# Nanobody design against acyl-CoA-binding protein

Target, acyl-CoA-binding protein from a Myxococcales bacterium: MSREEFDQARSRLDASKRSVDVTTQLELYGLYKQATEGDVQGSRPGALNIKARAKWDAWATRKGMSASEAQQAYVDLANQILEG

Starting nanobody, numbered sequentially along the chain: QVQLVESGGGLVQPGGSLRLSCAASGFTLSDYDNYWVRQAPGKGPEWLSHMSRGDGTTKYTDSVKGRFTISRDNAKNTLYLQMNSLKPDDTAVYYCVALKYSGPLLFYWGQGTQVTVSS

In silico complex, binder last:
């Protein structure tokens, strides 16, 4: 999986008007964070911080994936969104 | 300056109705997926309703389907939630959310409005 394919997928999604459910959008985010920053950092945010907790959980779900694995999964999900 | 401001919450008896409003500024709501989310005391967030970016297709979770209606006035850049047949279990803080997937995720969230359903 090349970094170029990952960057192209990001650009195609940024330009897209296609709508998907919140679970899929958070999944994209989690894969993006894993691909670019590695395993989740810090503690799970408190229950009252709903936004931060949702983002942290989406990222934490991907813990242990390599950058290459996360890039491929991101590209695959992006293609499903754009072509489906 | 991006802002979402919810209003219209309050105390209502079971069976009653409320209409929540969410005024957006600094961005156009219809360019984003719009959601209503609630969090009851001691519980996790529940994503109640979705209005798709662009065409405005709507979806609801089973617990509110048939009772709640999401709508948007694009001229006023305002999202609404009409809540009918309210139950004590609907007691929660209700949040308006605008979301657009991207690498870093554009994720805007209001401060919330309290809805209390009690006799």
């Amino acid at each position: 999986m090349s970094r170029e394919e990952f960057d192209q997928a990001r650009s195609r999604l940024d330009a897209s008007k296609r709508s998907v459910d919140v679970t899929t959008q958070l999944e994209l985010y989690g894969l993006y964070k894993q691909a670019t920053e590695g395993d989740v950092q810090g503690s799970r945010p408190g229950a009252l911080n709903i936004k931060a907790r949702a983002k942290w959980d989406a990222w934490a779900t991907r813990k242990g994936m390599s950058a290459s694995e996360a890039q491929q999964a991101y590209v695959d999900l992006a293609n499903q969104i754009l072509e489906g | 300056q991006v802002q979402l401001v919810e209003s219209g919450g309050g105390l209502v008896q079971p069976g009653g109705s409320l209409r929540l409003s969410c005024a957006a500024s600094g961005f156009t709501l219809s360019d984003y997926d719009n959601y209503w989310v609630r969090q009851a005391p001691g519980k996790g967030p529940e994503w109640l309703s979705h209005m798709s970016r662009g065409d405005g297709t709507t979806k609801y979770t089973d617990s509110v389907k048939g009772r709640f209606t999401i709508s948007r006035d694009n001229a006023k850049n305002t999202l609404y939630l009409q809540m009918n047949s309210l139950k004590p279990d609907d007691t929660a803080v209700y949040y308006c959310v605008a979301l657009k997937y991207s690498g870093p995720l554009l994720f805007y969230w209001g401060q919330g409005t309290q809805v209390t359903v009690s006799s």

All structures and binding effects described here are computed predictions, and none has been measured.

## Tyrosine 101 to lysine

Swapping tyrosine 101 to lysine in CDR3 gives a mutant that scores far below the starting design, which remains the template. Tyr101 lies against target Leu13, Val20, Gln25 and Leu28 and hydrogen bonds to Gln25 and the Arg18 backbone. The mutant cannot be placed reliably, probably because a charged, flexible chain suits this largely hydrophobic site poorly.

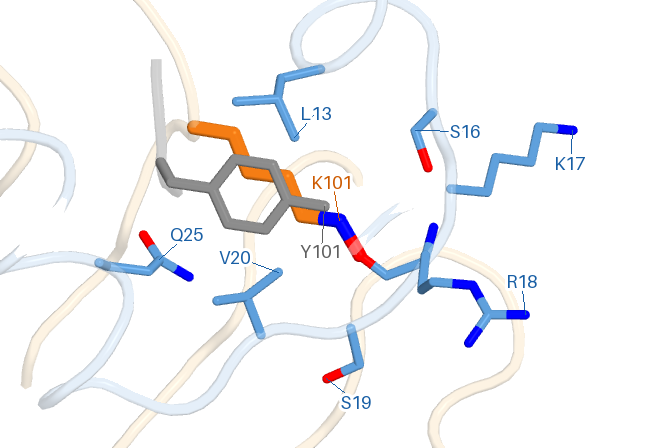
Tyrosine 101 to lysine near target Leu13, Val20 and Gln25, with the old side chain gray, the new one orange and target residues blue. Throughout, dashed lines are the polar contacts of just the one model drawn; only those that persist from model to model count as bonds in the text.

## Aspartate 33 to serine

With aspartate 33 changed to serine in CDR1, the mutant scores far below the template. Asp33 hydrogen bonds to target Ser19 and Gln25. Serine is shorter and uncharged, so it may fail to bridge them, and no dependable binding arrangement emerges.

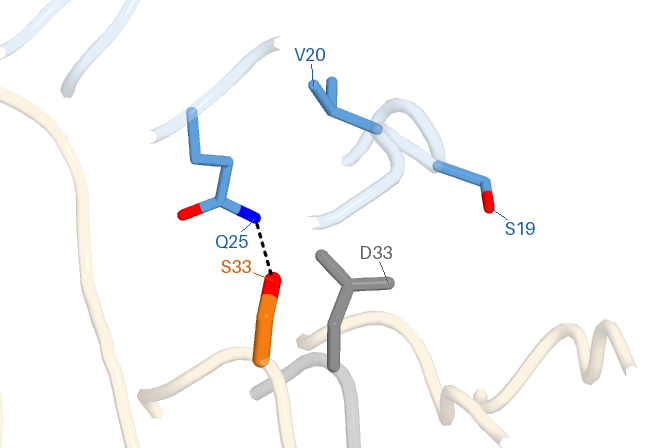
Aspartate 33 to serine near target Ser19, Val20 and Gln25.

## Glycine 103 to serine, proline 104 to glycine

Changing glycine 103 to serine and proline 104 to glycine in CDR3 scores about level with the template, which is kept. Gly103 only skims the target, whereas Ser103 meets target Arg10 and hydrogen bonds to Asp14 and Tyr32. Position 104 grazes target Tyr32 either way. Losing proline's rigidity may offset the added bonds.

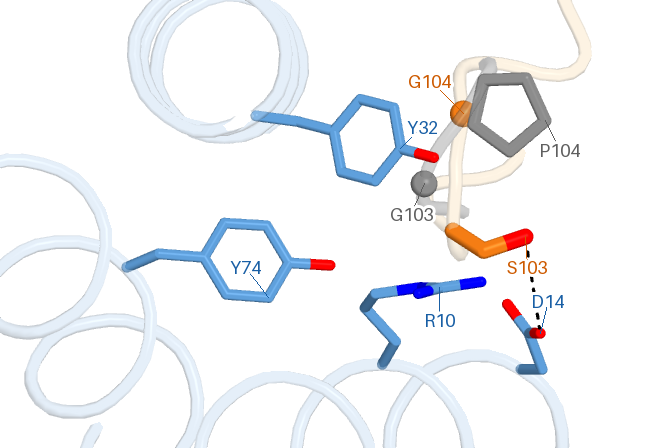
Glycine 103 to serine and proline 104 to glycine near target Arg10, Asp14 and Tyr32.

## Tyrosine 35 to phenylalanine, histidine 50 to phenylalanine

The mutant combining tyrosine 35 to phenylalanine in CDR1 with histidine 50 to phenylalanine in CDR2 scores below the template. Tyr35 rests on target Val22 and hydrogen bonds to Gln25, while His50 bonds to target Ser19. Phenylalanine can make neither side-chain bond. The mutant's placement is uncertain, and either swap could be responsible.

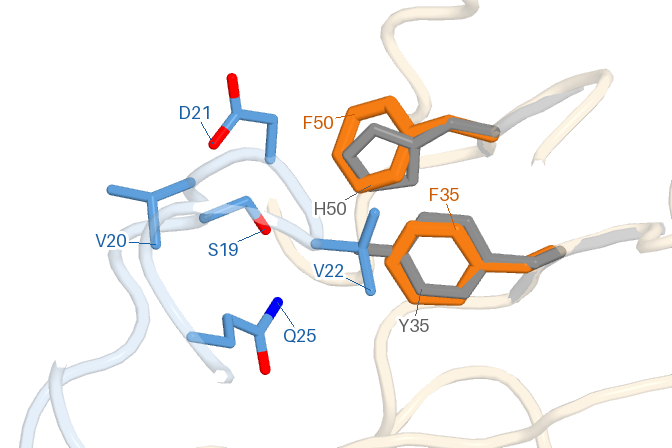
Tyrosine 35 and histidine 50 to phenylalanine near target Ser19, Val22 and Gln25.

## Leucine 99 to threonine, proline 104 to methionine

Together, leucine 99 to threonine and proline 104 to methionine in CDR3 score above the template, and this mutant replaces it. Leu99 leans on target Val22 and Gln25, while Thr99 hydrogen bonds to Gln25. Met104 brushes target Arg10 where proline brushed Tyr32.

The backbone of binder Lys100 also gains a bond to target Gln25, though binder Tyr35 loses its own and Tyr101 lets go of target Arg18 and Val20. A small polar residue plausibly suits the glutamine's amide, but neither swap is tested alone.

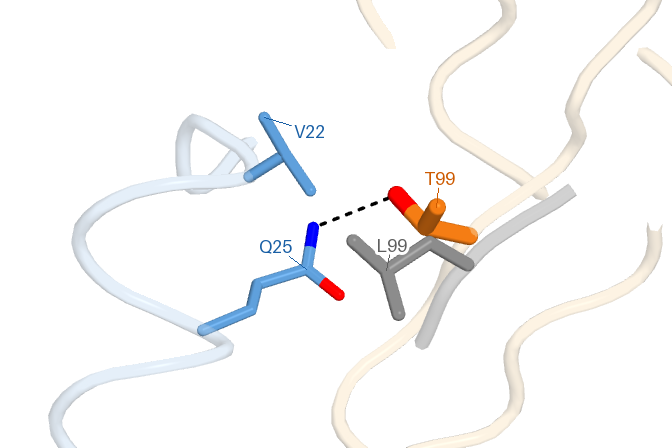
Leucine 99 to threonine near target Val22 and Gln25.

## Tyrosine 35 to tryptophan

Swapping tyrosine 35 to tryptophan scores below the new template. Here Tyr35 touches target Val22 and hydrogen bonds to its backbone. Tryptophan contacts target Asp21 and Val22 without that bond. Binder Asp33 and Arg53 also lose packing around target Ser19, suggesting that the larger ring disturbs its neighbors.

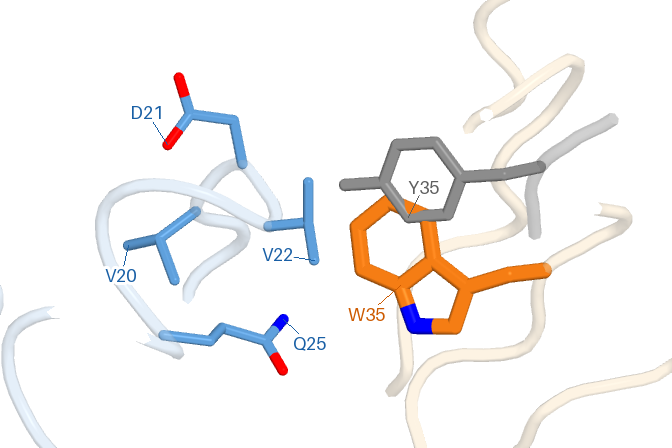
Tyrosine 35 to tryptophan near target Asp21 and Val22.

## Aspartate 33 to threonine, tyrosine 35 to histidine

Pairing aspartate 33 to threonine with tyrosine 35 to histidine puts the score far below the template. Asp33 hydrogen bonds to target Ser19 and the Val20 backbone, but threonine hardly reaches them. His35 contacts target Asp21 and Val22 without tyrosine's backbone bond. Both replacements may be too short to hold this stretch of the target.

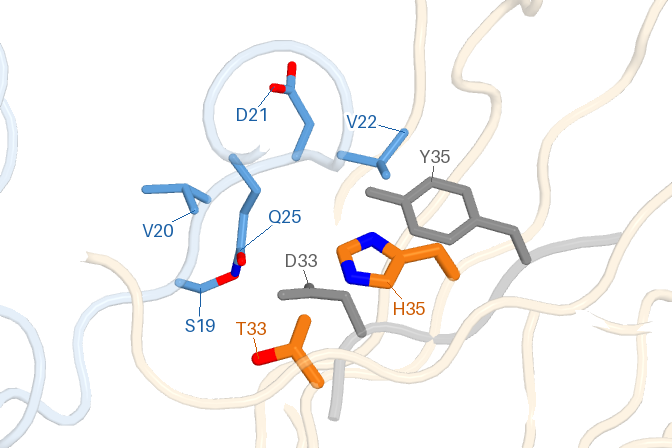
Tyrosine 35 to histidine and aspartate 33 to threonine near target Ser19, Val20, Asp21 and Val22.

## Serine 52 to glycine

Changing serine 52 to glycine in CDR2 scores far below the template. Both residues only graze target Ser19, so direct contacts do not explain the drop. Elsewhere, binder Tyr35 and Arg53 gain hydrogen bonds, while Lys100 loses its bond to target Gln25 and Tyr101 its bond to target Tyr74. Glycine may loosen the loop.

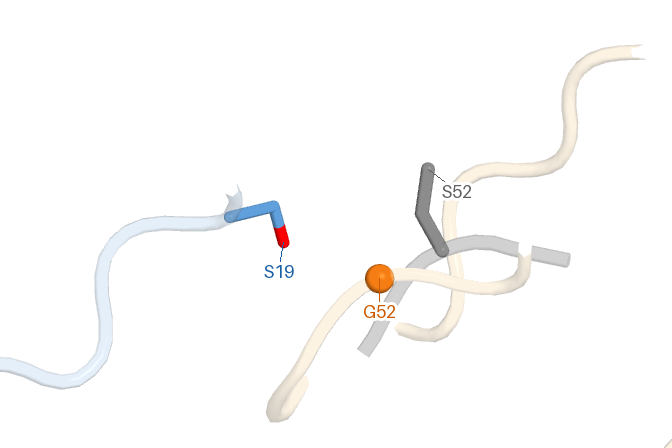
Serine 52 to glycine near target Ser19.

## Tyrosine 101 to glutamate, glycine 103 to asparagine

This mutant, with tyrosine 101 to glutamate and glycine 103 to asparagine, scores far below the template. Tyr101 nestles among target Leu13, Gln25, Leu28 and Tyr74, and the Gly103 backbone bonds to target Arg10. No reliable complex is predicted. As with lysine, a charge in place of the ring is a likely cause, though asparagine may contribute.

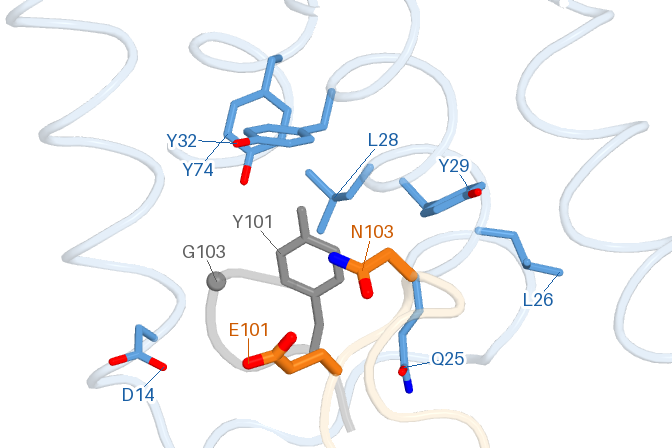
Tyrosine 101 to glutamate and glycine 103 to asparagine, overlaid on the template's pose near target Gln25, Leu28 and Tyr74.

## Leucine 105 to arginine

Swapping leucine 105 to arginine in CDR3 sends the score far below the template. Leu105 sits against target Tyr29, whereas arginine brings its positive charge close to target Arg10. The nanobody shifts, and its Thr99 loses the bond to target Gln25. Repulsion and the loss of a snug hydrophobic contact probably both matter.

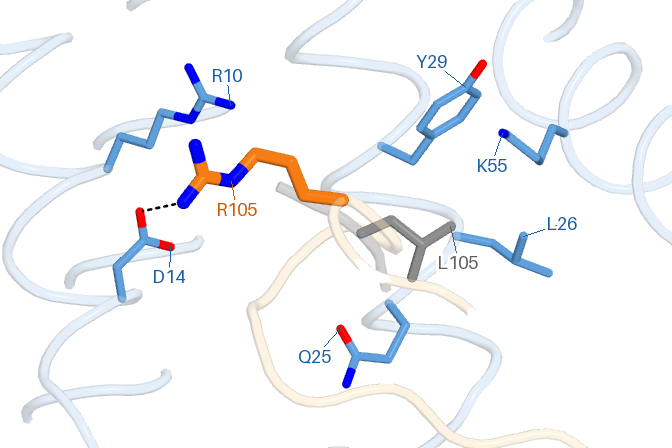
Leucine 105 to arginine near target Arg10 and Tyr29.

## Aspartate 33 to glutamate, threonine 99 to isoleucine

Aspartate 33 to glutamate, combined with threonine 99 to isoleucine, scores far below the template. Glu33 touches target Ser19 but lacks aspartate's hydrogen bonds to Ser19 and Val20. Ile99 lies against target Gln25 with no hydroxyl to bond to it. Polar contacts vanish at both sites, so this mutant alone cannot assign the cost.

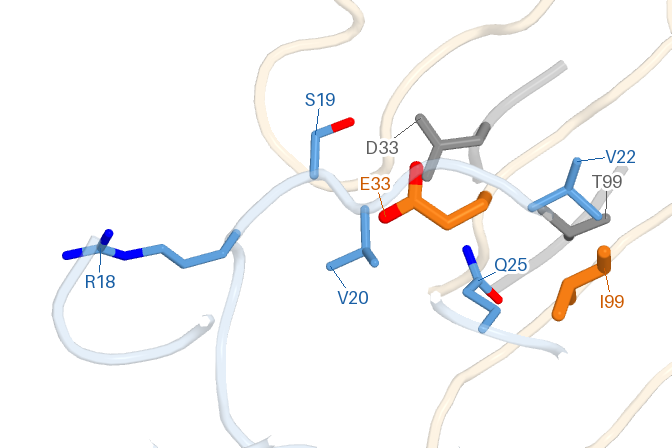
Aspartate 33 to glutamate and threonine 99 to isoleucine near target Ser19, Val20 and Gln25.

## Phenylalanine 107 to tyrosine

With phenylalanine 107 changed to tyrosine in CDR3, the mutant scores far below the template. Both rings lie along target Lys51 and Lys55, and both residues hydrogen bond to Lys51. However, the backbones of binder Lys100 and Tyr101 lose their bonds to target Gln25. Accommodating the hydroxyl may pull CDR3 out of position.

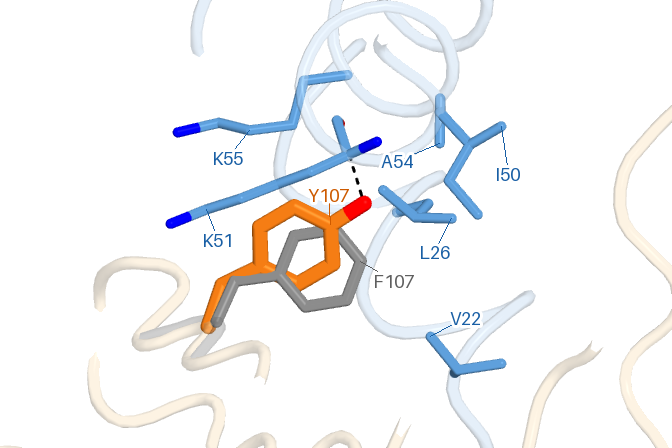
Phenylalanine 107 to tyrosine near target Lys51 and Lys55.

## Tyrosine 35 to arginine, phenylalanine 107 to tryptophan

Making both tyrosine 35 to arginine and phenylalanine 107 to tryptophan scores far below the template. Arg35 still touches target Val22 but bonds to the Val20 backbone instead. Trp107 trades packing along target Lys51 and Lys55 for Leu26 and Ala54, and binder Tyr101 loses target Tyr74. Either larger residue could be distorting the fit.

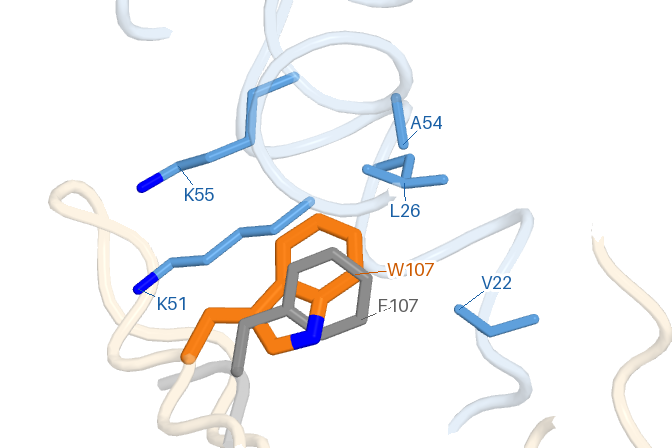
Phenylalanine 107 to tryptophan near target Leu26, Lys51, Ala54 and Lys55.

## Serine 52 to leucine, phenylalanine 107 to aspartate

A mutant carrying serine 52 to leucine and phenylalanine 107 to aspartate scores far below the template. Leu52 presses closer to target Ser19, but binder Asp33 and Arg53 lose their packing there. Asp107 forms a salt bridge with target Lys55 and gives up the ring's packing along Lys51. The charge pair apparently cannot offset these losses.

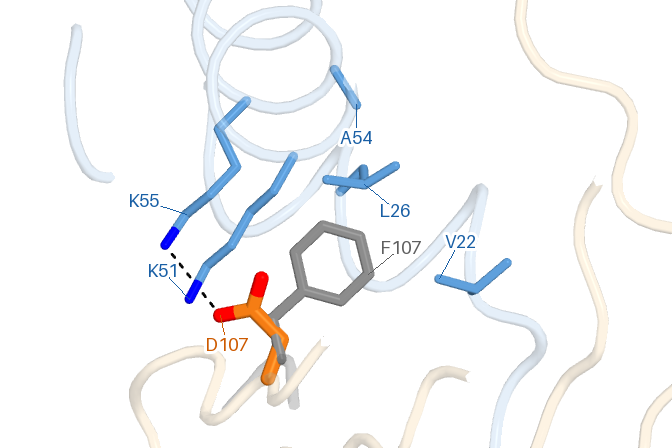
Phenylalanine 107 to aspartate near target Lys51 and Lys55.

## Serine 52 to glutamine, lysine 100 to arginine

Swapping serine 52 to glutamine and lysine 100 to arginine in CDR3 scores above the template, and the mutant takes its place. Gln52 makes fuller contact with target Ser19 than serine does. Arg100 keeps lysine's backbone bond to target Gln25, and binder Phe107 gains target Ala54. Glutamine's polar reach may help, but the two effects cannot be separated.

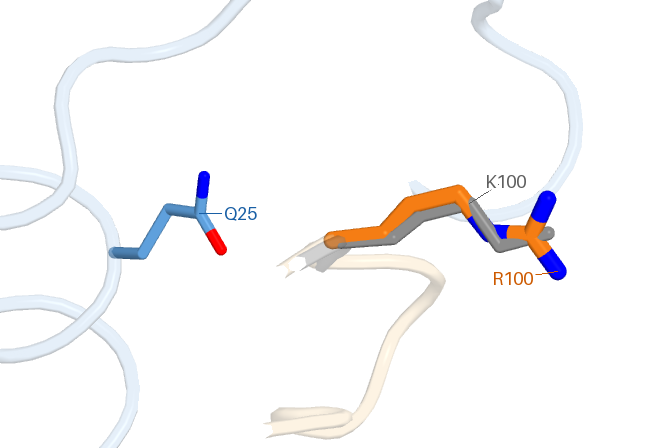
Lysine 100 to arginine near target Gln25.

## Aspartate 33 to glutamate

On its own, aspartate 33 to glutamate scores above the template and is carried forward. Glu33 keeps the hydrogen bonds to target Ser19 and the Val20 backbone, and its longer chain adds packing against Val20. Binder Gln52 now hydrogen bonds to target Ser19. The earlier drop with glutamate therefore probably reflects Ile99, or the different residues then at binder positions 52 and 100.

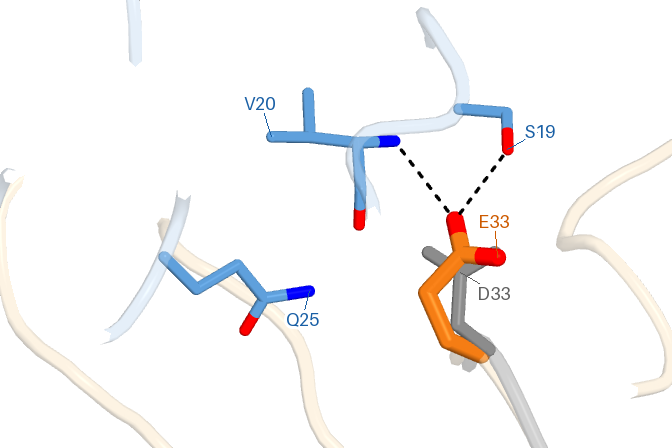
Aspartate 33 to glutamate near target Ser19, Val20 and Gln25.

## Tyrosine 35 to asparagine, glycine 103 to arginine

Changing tyrosine 35 to asparagine and glycine 103 to arginine scores far below the template. The mutant's position on the target is unresolved. Asparagine lacks the ring that covers target Val22, and arginine adds bulk and like charge where the glycine backbone bonds to target Arg10. Either could account for the result.

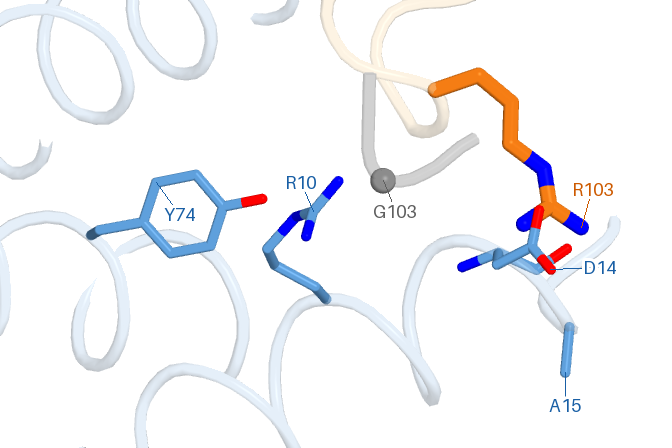
Glycine 103 to arginine, overlaid on the template's pose near target Arg10 and Asp14.

## Leucine 105 to tyrosine

The swap of leucine 105 to tyrosine scores far below the template. Leu105 fits among target Gln25, Tyr29 and Lys55, and the mutant yields no trustworthy placement. Together with the arginine result, this suggests little room for anything larger than leucine.

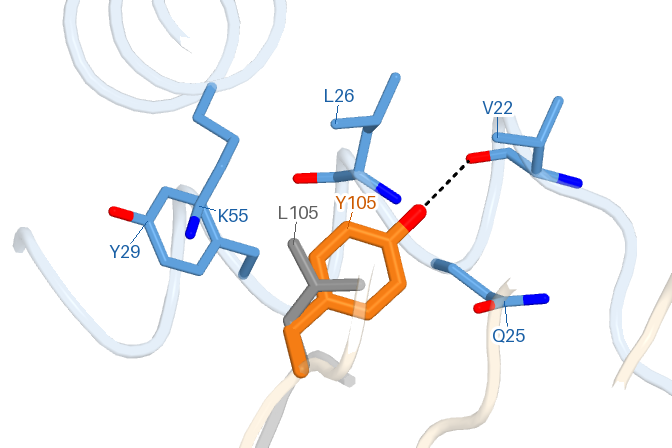
Leucine 105 to tyrosine near target Gln25, Tyr29 and Lys55.

## The final design

The best design carries Glu33, Gln52, Thr99, Arg100 and Met104. It scores far above the starting nanobody, and its interface is predicted with confidence.

Final sequence: QVQLVESGGGLVQPGGSLRLSCAASGFTLSDYENYWVRQAPGKGPEWLSHMQRGDGTTKYTDSVKGRFTISRDNAKNTLYLQMNSLKPDDTAVYYCVATRYSGMLLFYWGQGTQVTVSS

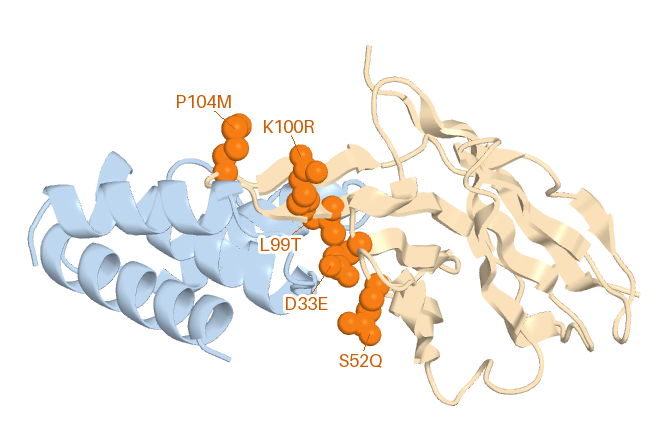
The final complex, with the target pale blue, the nanobody pale orange and side chains that differ from the start as orange spheres.

## What this target wants from a binder

The predictions favor polar partners for the target loop around Ser19 and Val20. At binder position 33, that means an acidic side chain, preferably glutamate alongside Gln52, with Arg53 lying against the same loop. Binder Tyr35 both covers target Val22 and bonds to its backbone, and every mutant replacing it scores lower.

Target Gln25 is a hydrogen-bonding hub, met by binder Thr99 and the backbone of positions 99 to 101. Around it, the predictions favor closely fitted, uncharged side chains on the binder: Tyr101 among target Leu13, Leu28 and Tyr74, Leu105 against target Tyr29, and Phe107 along target Lys51 and Lys55. Binder framework residues Gln39, Pro45, Tyr95 and Trp109 surround target Ile50, and binder Trp47 touches target Val22, but no swap tests them.

The predictions disfavor charge at binder position 101, positive charge near target Arg10, shorter neutral residues at 33, glycine at 52 and larger side chains at 35, 105 or 107. Some of this evidence comes from paired swaps and is less certain. A new hydrogen bond or salt bridge is no guarantee of stronger predicted binding, particularly when neighboring contacts are lost.